# A nanobody against a bacterial N-acetyltransferase

The target is the [ribosomal protein bS18]-alanine N-acetyltransferase of *Desulfobacter* sp. The site combines the edge of a β-strand, a neighboring helix and the loop leading into it, with several basic side chains around an exposed tryptophan.

Target sequence: MSNDNARNYAVRHHSPAKSKDIIGYICYRVFSDKMHILKVAVALEWRGKGIASWLINACLKRTVKIGVGAAFLEVRCSSISAVKLYLKLGFDIVEKRKNYYLNPKEDASVMTRTLKEES

Starting nanobody: QVQLVETGGGSVQAGDSLTLSCAASERISSDDPIGWYRQVPGKEREPVAALLGGGGGTNYADSVEGRFTISRDNAKNTMYLRMSSLKPEDTAVYYCAAGRGDDDDIIDLYWGQGTQVTVSS

Predicted complex (target, then binder):
């Protein structure tokens, strides 16, 4: 049975004259040298500014250091912007899972990226 | 902790080129993301260019594609934005940004104070 093994990686905003706020995070798990991305969230006022790309790429680099060789995730097939983001980050669509999501009911695209290509 | 200082801004005419520099007070790893943003008064700060680090590639805003180039010089701990074929629409305050990951589960996003670029027609 799985217990609380979810992990988080976050982006904290710093500016010379401003507050320090968490503006985005990624929630994930690691099993058998694979990473399962569970959620990526960016604060509304920070969306469209490339924060998700920064966060995901940085998280992947950190997990390679602990032996992760692949990452995978599910997205709603209709989430065009999310799919484009992950494609740009080197993920590929490898599977479709029928009726994976509810409220509303929708298929998921399963996307993966191999991380262990370096010696 | 990390301080970023932009230089190279100024007033130029349409069609001119400028190169902005951003010096970091501490080492920024080639695996860490860097970027340039700009802000016109009354509008939200928008991304211009990013270098994601660690082989993650570059991203450019559609409005600057083919005209601007982001790069970094790790020996000088400095990043650059080379801007060519400048247009009046490029007039803005330009901010450099850098991420810095450490052993914690946080990447810290740092900003410079900005440098003004003004392009006259």
């Amino acid at each position: 049975m799985s217990n609380d093994n979810a992990r988080n990686y976050a982006v904290r905003h710093h500016s010379p004259a401003k507050s320090k706020d968490i503006i985005g995070y990624i929630c994930y798990r690691v099993f058998s040298d694979k990473m399962h991305i569970l959620k990526v969230a960016v604060a509304l006022e920070w969306r469209g500014k490339g924060i998700a790309s920064w966060l995901i790429n940085a998280c992947l680099k950190r997990t390679v250091k602990i032996g992760v060789g692949a990452a995978f995730l599910e997205v709603r097939c209709s989430s065009i912007s999310a799919v484009k983001l992950y494609l740009k980050l080197g993920f590929d669509i490898v599977e479709k899972r029928k009726n994976y999501y509810l409220n509303p009911k929708e298929d998921a695209s399963v996307m993966t990226r191999t991380l262990k290509e370096e010696s | 902790q990390v301080q970023l200082v932009e230089t190279g801004g100024g007033s130029v005419q349409a069609g001119d080129s400028l190169t902005l520099s951003c010096a970091a007070s501490e080492r920024i790893s080639s695996d860490d993301p860097i970027g340039w943003y700009r802000q016109v008064p009354g509008k939200e700060r928008e991304p211009v260019a990013a270098l994601l680090g660690g082989g993650g590639g570059t991203n450019y805003a559609d409005s600057v594609e083919g005209r601007f180039t982001i790069s970094r010089d790790n020996a000088k701990n400095t990043m650059y934005l080379r801007m060519s074929s400048l247009k009046p629409e490029d007039t803005a305050v330009y901010y450099c940004a850098a991420g810095r990951g450490d052993d914690d589960d946080i990447i810290d996003l740092y900003w410079g104070q900005g440098t003004q670029v003004t392009v006259s027609s």

Numbering runs sequentially along each chain and follows no antibody scheme. All structures and binding effects here are predictions, not experimental findings.

In the starting model, the binder's CDR3 pairs with the target strand through backbone hydrogen bonds to A10, R12 and H14. CDR1 and CDR2 meet the target helix around W54 and N57, and framework residues surround target K49. Each mutant is built on the best design so far, which we call the template.

## 1. L52M/L109E

Binder L52, in CDR2, rests against target S53 and N57. In CDR3, L109 pairs with the backbone of target R12 and H14 and touches H13 and W54. Relative to the template, L52M/L109E makes the predicted interaction weaker. No reliable pose emerges. A carboxylate probably suits this partly aromatic setting poorly, but the two substitutions cannot be separated.

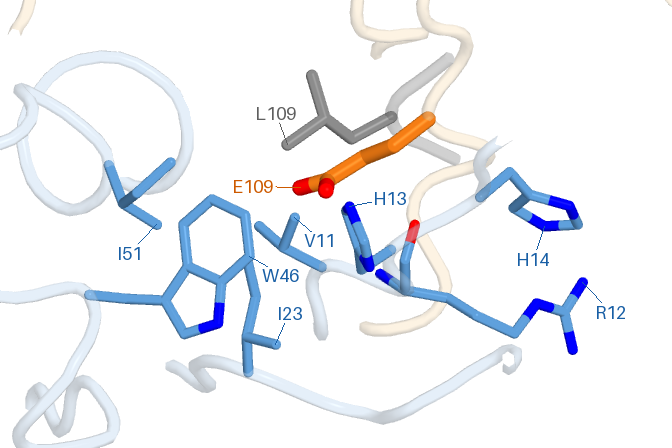
L109E laid onto the template's pose near target V11, H13 and W46, with the old side chain gray, the new one orange and target residues blue. The close-ups each come from a single predicted structure, whose polar contacts are dashed; a bond that most other predictions lack is treated as absent in the text.

## 2. N59S

N59, in the binder's CDR2, only grazes target S53 and K88. In this model, N59S appears to leave the nanobody worse at binding. The mutant cannot be placed with confidence, and such marginal contacts do not explain the loss.

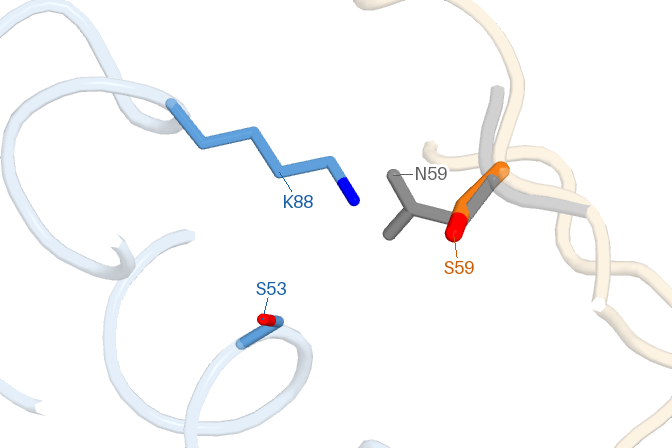
N59S laid onto the template's pose, beside target S53 and K88.

## 3. I106F

Binder I106 lies in the CDR3 strand, against target R12. The I106F mutant is predicted to perform better than the template, and replaces it. The phenylalanine keeps target R12 and also reaches A10 and I22, while binder D31 gains contact with target K61. The broad ring probably covers more of the sheet's nonpolar surface than isoleucine can.

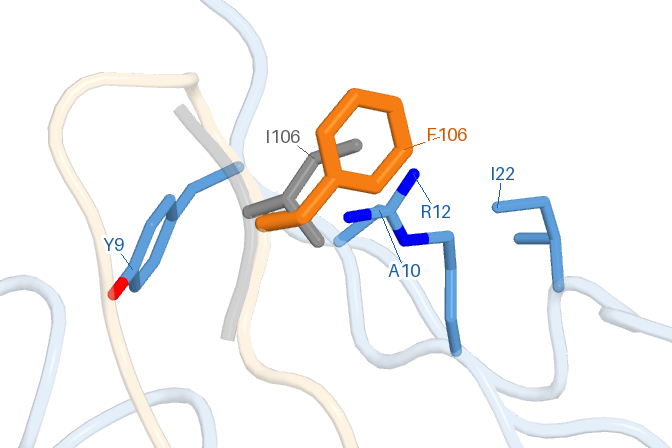
I106F with target Y9, A10, R12 and I22.

## 4. G53M

Binder G53, in CDR2, hydrogen-bonds through its backbone to target N57. G53M makes the computed interaction much weaker than the template's. There is no dependable pose to inspect, but this glycine-rich turn may lack room for a large side chain or need backbone angles that favor glycine.

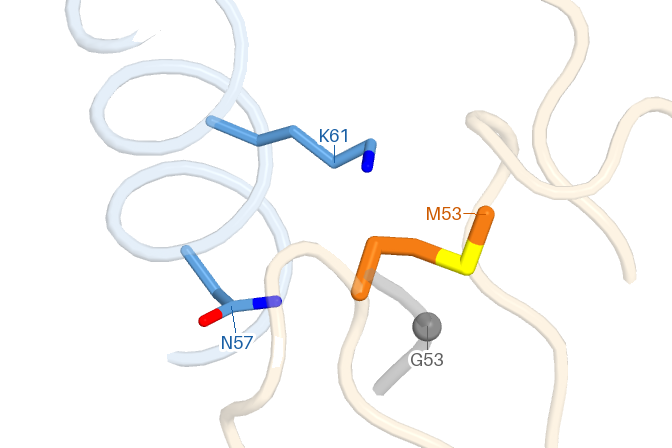
G53M near target N57 and K61.

## 5. G35V

G35, at the end of the binder's CDR1, makes only glancing contact with target W54. In the model, G35V leaves the nanobody far worse at binding. Its placement is uncertain; a branched side chain here may take up space that the target's indole ring needs.

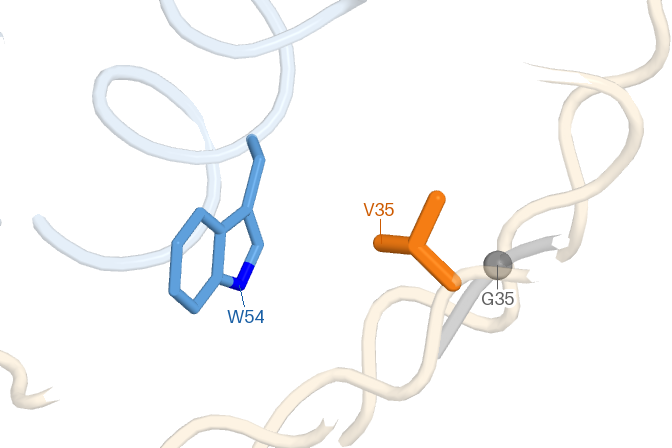
G35V beside target W54.

## 6. I107V

Binder I107, in CDR3, pairs with the backbone of target A10 and R12, and its side chain meets Y9, V11 and A58. The I107V mutant is predicted to perform worse than the template. The pairing survives, but contact with target A58 goes, suggesting that valine is too short to span strand and helix. Nearby, binder D105 loses its salt bridge to target R62, although D103 and D104 gain backbone bonds to that arginine.

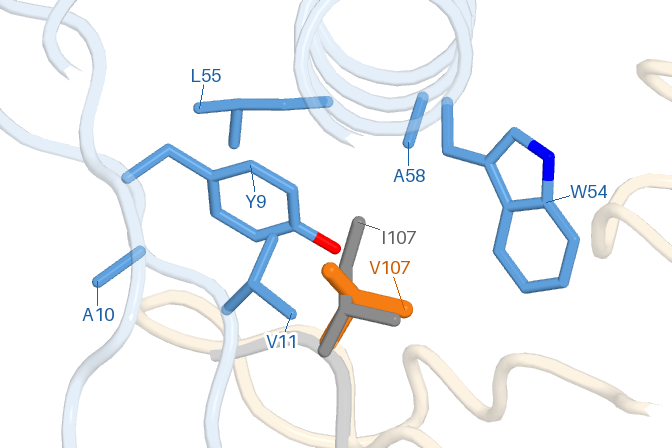
I107V among target Y9, V11, W54 and A58.

## 7. D104S/F106L

In the binder's CDR3, D104 has no consistent partner, while F106 covers target A10, R12 and I22. Together, D104S/F106L weaken the predicted interaction relative to the template. No clear pose results. Losing the ring is a plausible cause, given mutant 3, but removing an acid near a basic surface may also matter.

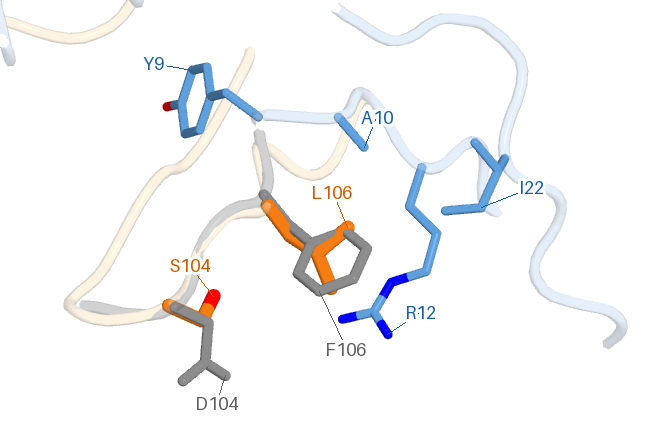
D104S/F106L with target Y9, A10, R12 and I22.

## 8. D105Y/I107L

Binder D105 pairs with target A10, touches Y9 and forms a salt bridge with R62; binder I107 contacts target Y9, V11 and A58. In this model, D105Y/I107L appears to make the nanobody far better at binding, and the mutant becomes the template.

L107 keeps the isoleucine's contacts and adds target W54, whereas Y105 retains only the backbone pairing. Binder D104 takes over the bridge to target R62, binder F106 gains a backbone bond to target Y9, and binder D102 loses a bridge to target R12. Leucine branches farther from the backbone, which may fit the groove between strand and helix better, though this pair alone cannot assign the credit.

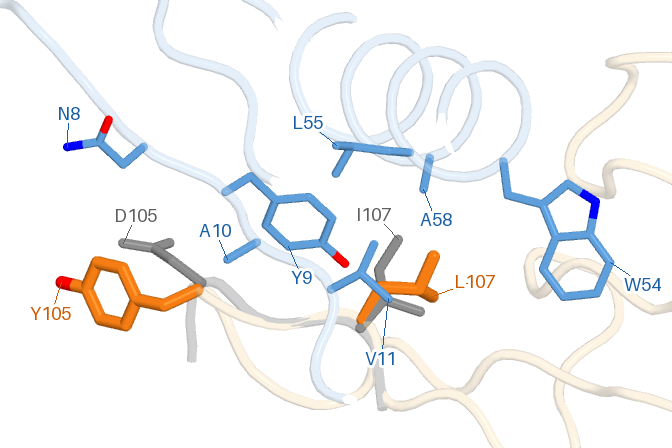
D105Y/I107L with target Y9, A10, V11, W54 and A58.

## 9. L52F

Binder L52 now lies against target W54 and N57, with a backbone bond to the latter. The L52F mutant is computed to perform worse than the template. The ring adds contact with target S53, and binder Y37 and A97 engage target W54, but binder G53 loses its bond to target N57. The extra bulk may unsettle how CDR2 sits on the helix.

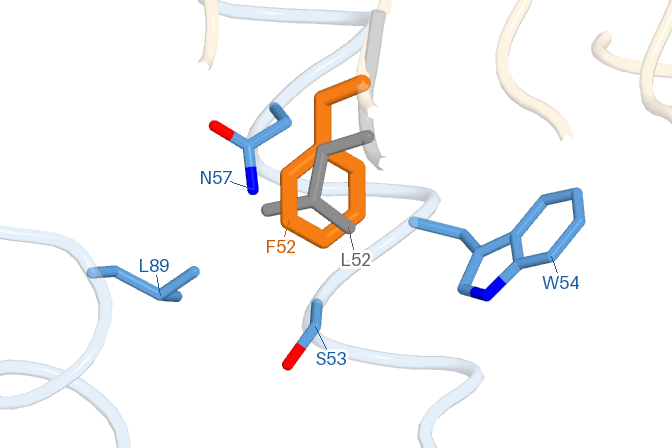
L52F near target S53, W54, N57 and L89.

## 10. P33S

P33, in the binder's CDR1, leans on target W54. Relative to the template, P33S makes the predicted interaction stronger, so it is carried forward. Serine still touches the tryptophan. Elsewhere, binder D103 gains a salt bridge to target R12, and binder L52 loses its backbone bond to target N57. Releasing proline's constraint may let the loops settle differently; the local contacts offer no explanation.

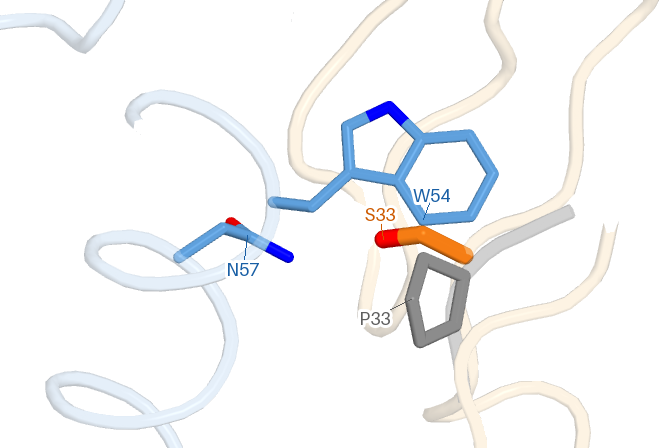
P33S beside target W54 and N57.

## 11. D103G/L107I

Binder D103 bridges to target R12 and makes a backbone bond to R62, while binder L107 sits among target Y9, V11, W54 and A58. In the model, D103G/L107I leaves a poorer binder than the template. Glycine merely brushes target R62, and isoleucine trades target W54 for L55. Binder D102 picks up target R12, but binder D104 loses its bridge to target R62. Either substitution could be responsible.

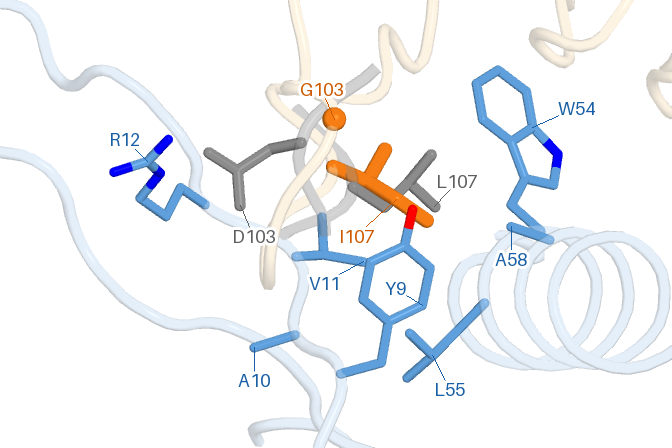
D103G/L107I with target Y9, R12, W54, L55 and A58.

## 12. L107I

Here the only change is to binder L107, which touches target Y9, V11, W54 and A58. The L107I mutant is predicted to fall short of the template. Isoleucine again exchanges target W54 for L55, with no contacts changing elsewhere. This isolates a preference for leucine, probably because its shape reaches the tryptophan.

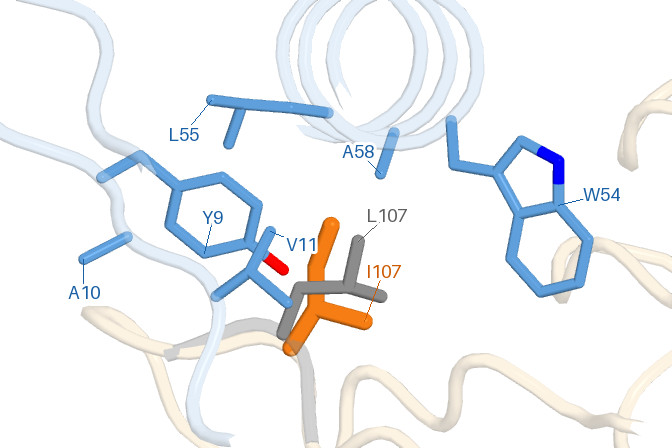
L107I among target Y9, V11, W54, L55 and A58.

## 13. G101F/Y105D

Both of these binder CDR3 residues interact through their backbones, G101 with target R62 and Y105 with target A10. G101F/Y105D makes the modelled interaction weaker than the template's. The aspartate keeps the pairing, while the new ring lies against target Y9, A58 and R62. Binder positions 101 and 103 both lose their backbone bonds to that arginine, suggesting that the ring displaces the loop.

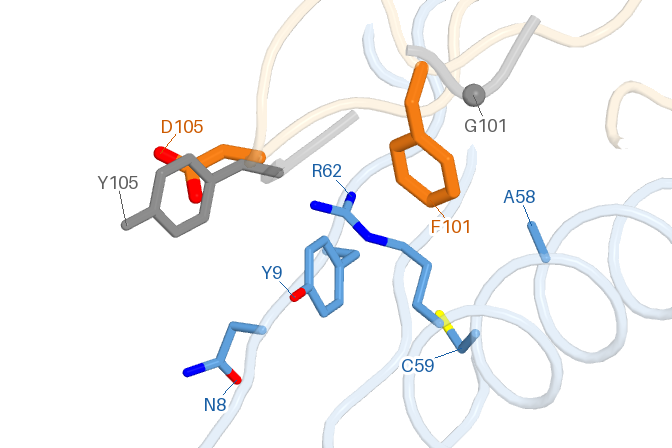
G101F/Y105D near target N8, Y9, A58, C59 and R62.

## 14. G101F

Binder G101, with its backbone bond to target R62, now changes alone. In this model, G101F appears to leave the nanobody far worse at binding. The ring touches target Y9, A58, C59 and R62, but binder D103 and D104 lose their salt bridges, with only D102 gaining one. Loop displacement again seems likely. The milder loss in mutant 13 also cautions against crediting binder Y105 for the gain in mutant 8.

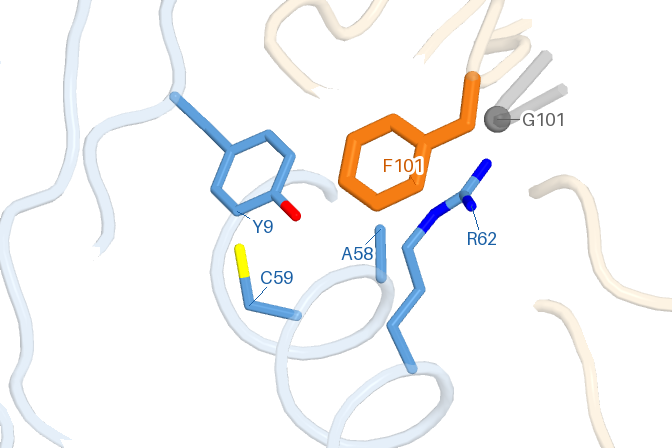
G101F with target Y9, A58, C59 and R62.

## 15. L52F/F106Y

Binder L52 contacts target W54 and N57; binder F106 covers target A10, R12 and I22 and bonds through its backbone to Y9. The L52F/F106Y mutant is predicted to do worse than the template. Tyrosine preserves all the contacts at 106, while F52 again adds target S53. Since L52F is unfavorable alone, it may account for the loss, leaving the hydroxyl's effect unresolved.

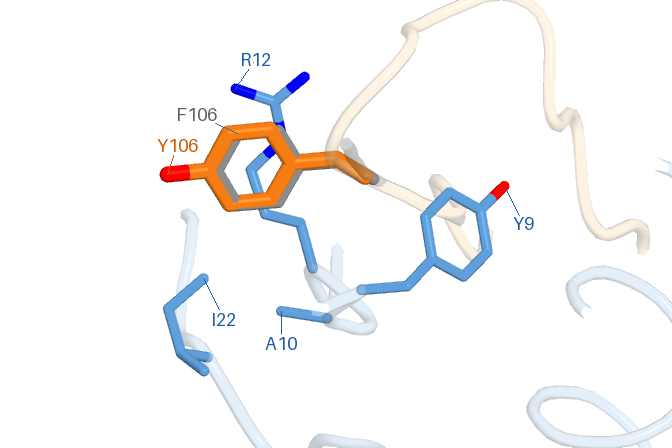
F106Y with target Y9, A10, R12 and I22.

## 16. L52F/G99L

Binder L52 rests on target W54 and N57, and G99, in CDR3, just skims the same tryptophan. Relative to the template, L52F/G99L greatly weakens the predicted interaction. Both new side chains touch target W54, but binder G53 and F106 lose hydrogen bonds and D104 loses its salt bridge. Crowding around the indole may shift both loops.

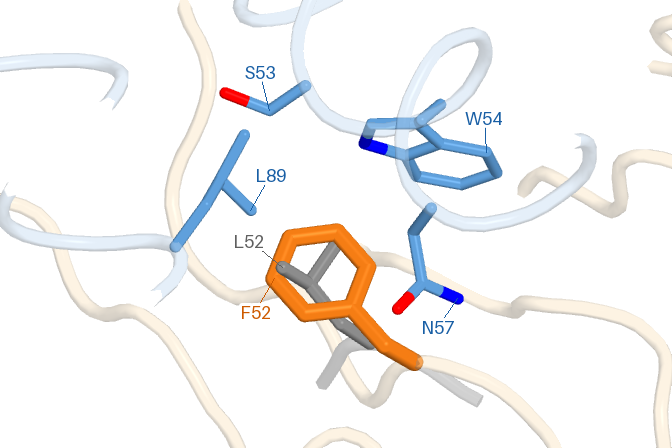
The L52F substitution of this pair, near target S53, W54, N57 and L89.

## 17. G99L

This mutant changes only binder G99, at the fringe of target W54. In the model, G99L leaves the nanobody worse at binding. Leucine makes fuller contact with the indole, yet binder D104 loses its bridge to target R62, and binder F106 and L107 lose contacts with target Y9. CDR3 probably moves to accommodate it. The loss is smaller than in mutant 16, consistent with L52F adding its own cost.

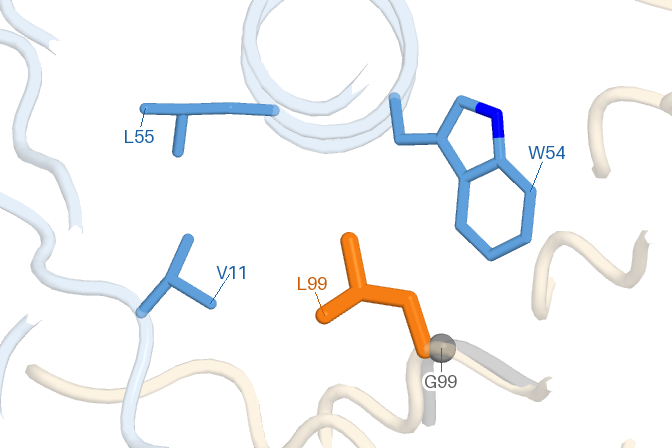
G99L beside target V11, W54 and L55.

## 18. L52F/G101F

Binder L52 meets the target helix at W54 and N57, and binder G101 bonds to it farther along, at R62. The L52F/G101F mutant is computed to perform far worse than the template. Both rings find helix contacts, but binder G53 loses its bond to target N57 and binder D103 its bridge to target R12. Each substitution is unfavorable alone, and neither appears to relieve the other.

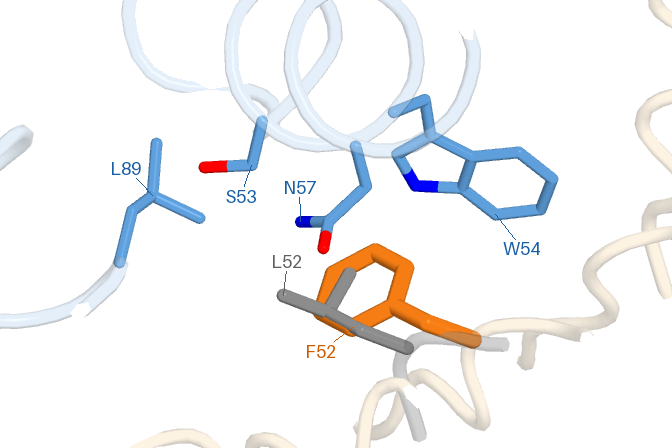
L52F in this double mutant, with target S53, W54, N57 and L89.

## 19. G53L

Binder G53 supplies a backbone hydrogen bond from CDR2 to target N57. G53L makes the predicted interaction much weaker than the template's. The bond persists, and only the contact between binder A50 and target W54 disappears, which hardly explains so large an effect. As with methionine, the turn may depend on glycine's small size or flexibility.

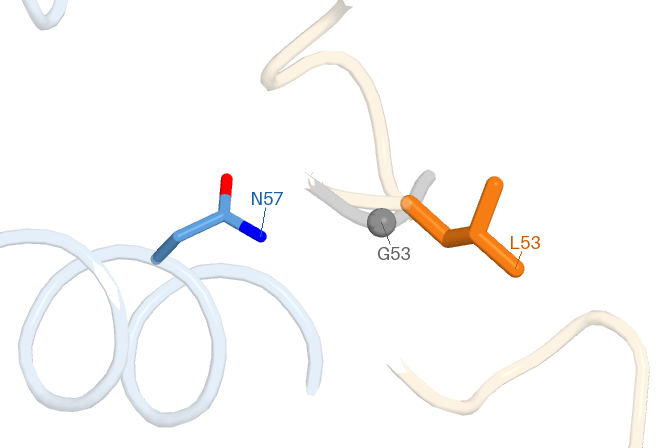
G53L beside target N57.

## The best design and what the target wants

The best design is mutant 10, carrying P33S/D105Y/I106F/I107L. It is predicted to bind far better than the starting nanobody, and its interface is modelled with confidence.

Final sequence: QVQLVETGGGSVQAGDSLTLSCAASERISSDDSIGWYRQVPGKEREPVAALLGGGGGTNYADSVEGRFTISRDNAKNTMYLRMSSLKPEDTAVYYCAAGRGDDDYFLDLYWGQGTQVTVSS

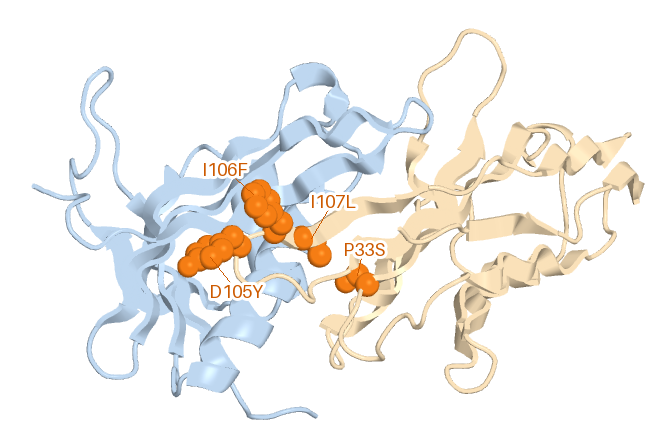
The final complex, with the target pale blue, the binder pale orange and the side chains of P33S/D105Y/I106F/I107L as orange spheres.

The predictions favor a binder whose CDR3 pairs with the target strand through positions 105, 107 and 109. Phenylalanine suits 106, over target A10, R12 and I22, and leucine suits 107, where it reaches target W54. Binder L109 also touches that tryptophan and seems worth keeping, whereas the case for tyrosine at 105 is unproven. Serine is preferred to proline at 33.

Around this core, acids meet the target's basic residues: binder D103 and D108 pair with target R12, binder D104 with target R62, and binder D31 with target K65. Framework Y37, E44, R45 and P47 hold target K49, and binder W111 meets target H13 and W46, though no mutant tests these framework contacts.

The predictions disfavor serine at binder position 59, β-branching at 107 and, above all, added bulk facing the helix, which often gains packing at the expense of hydrogen bonds and salt bridges. On that face they favor keeping the binder's leucine at 52 and its glycines at 35, 53, 99 and 101.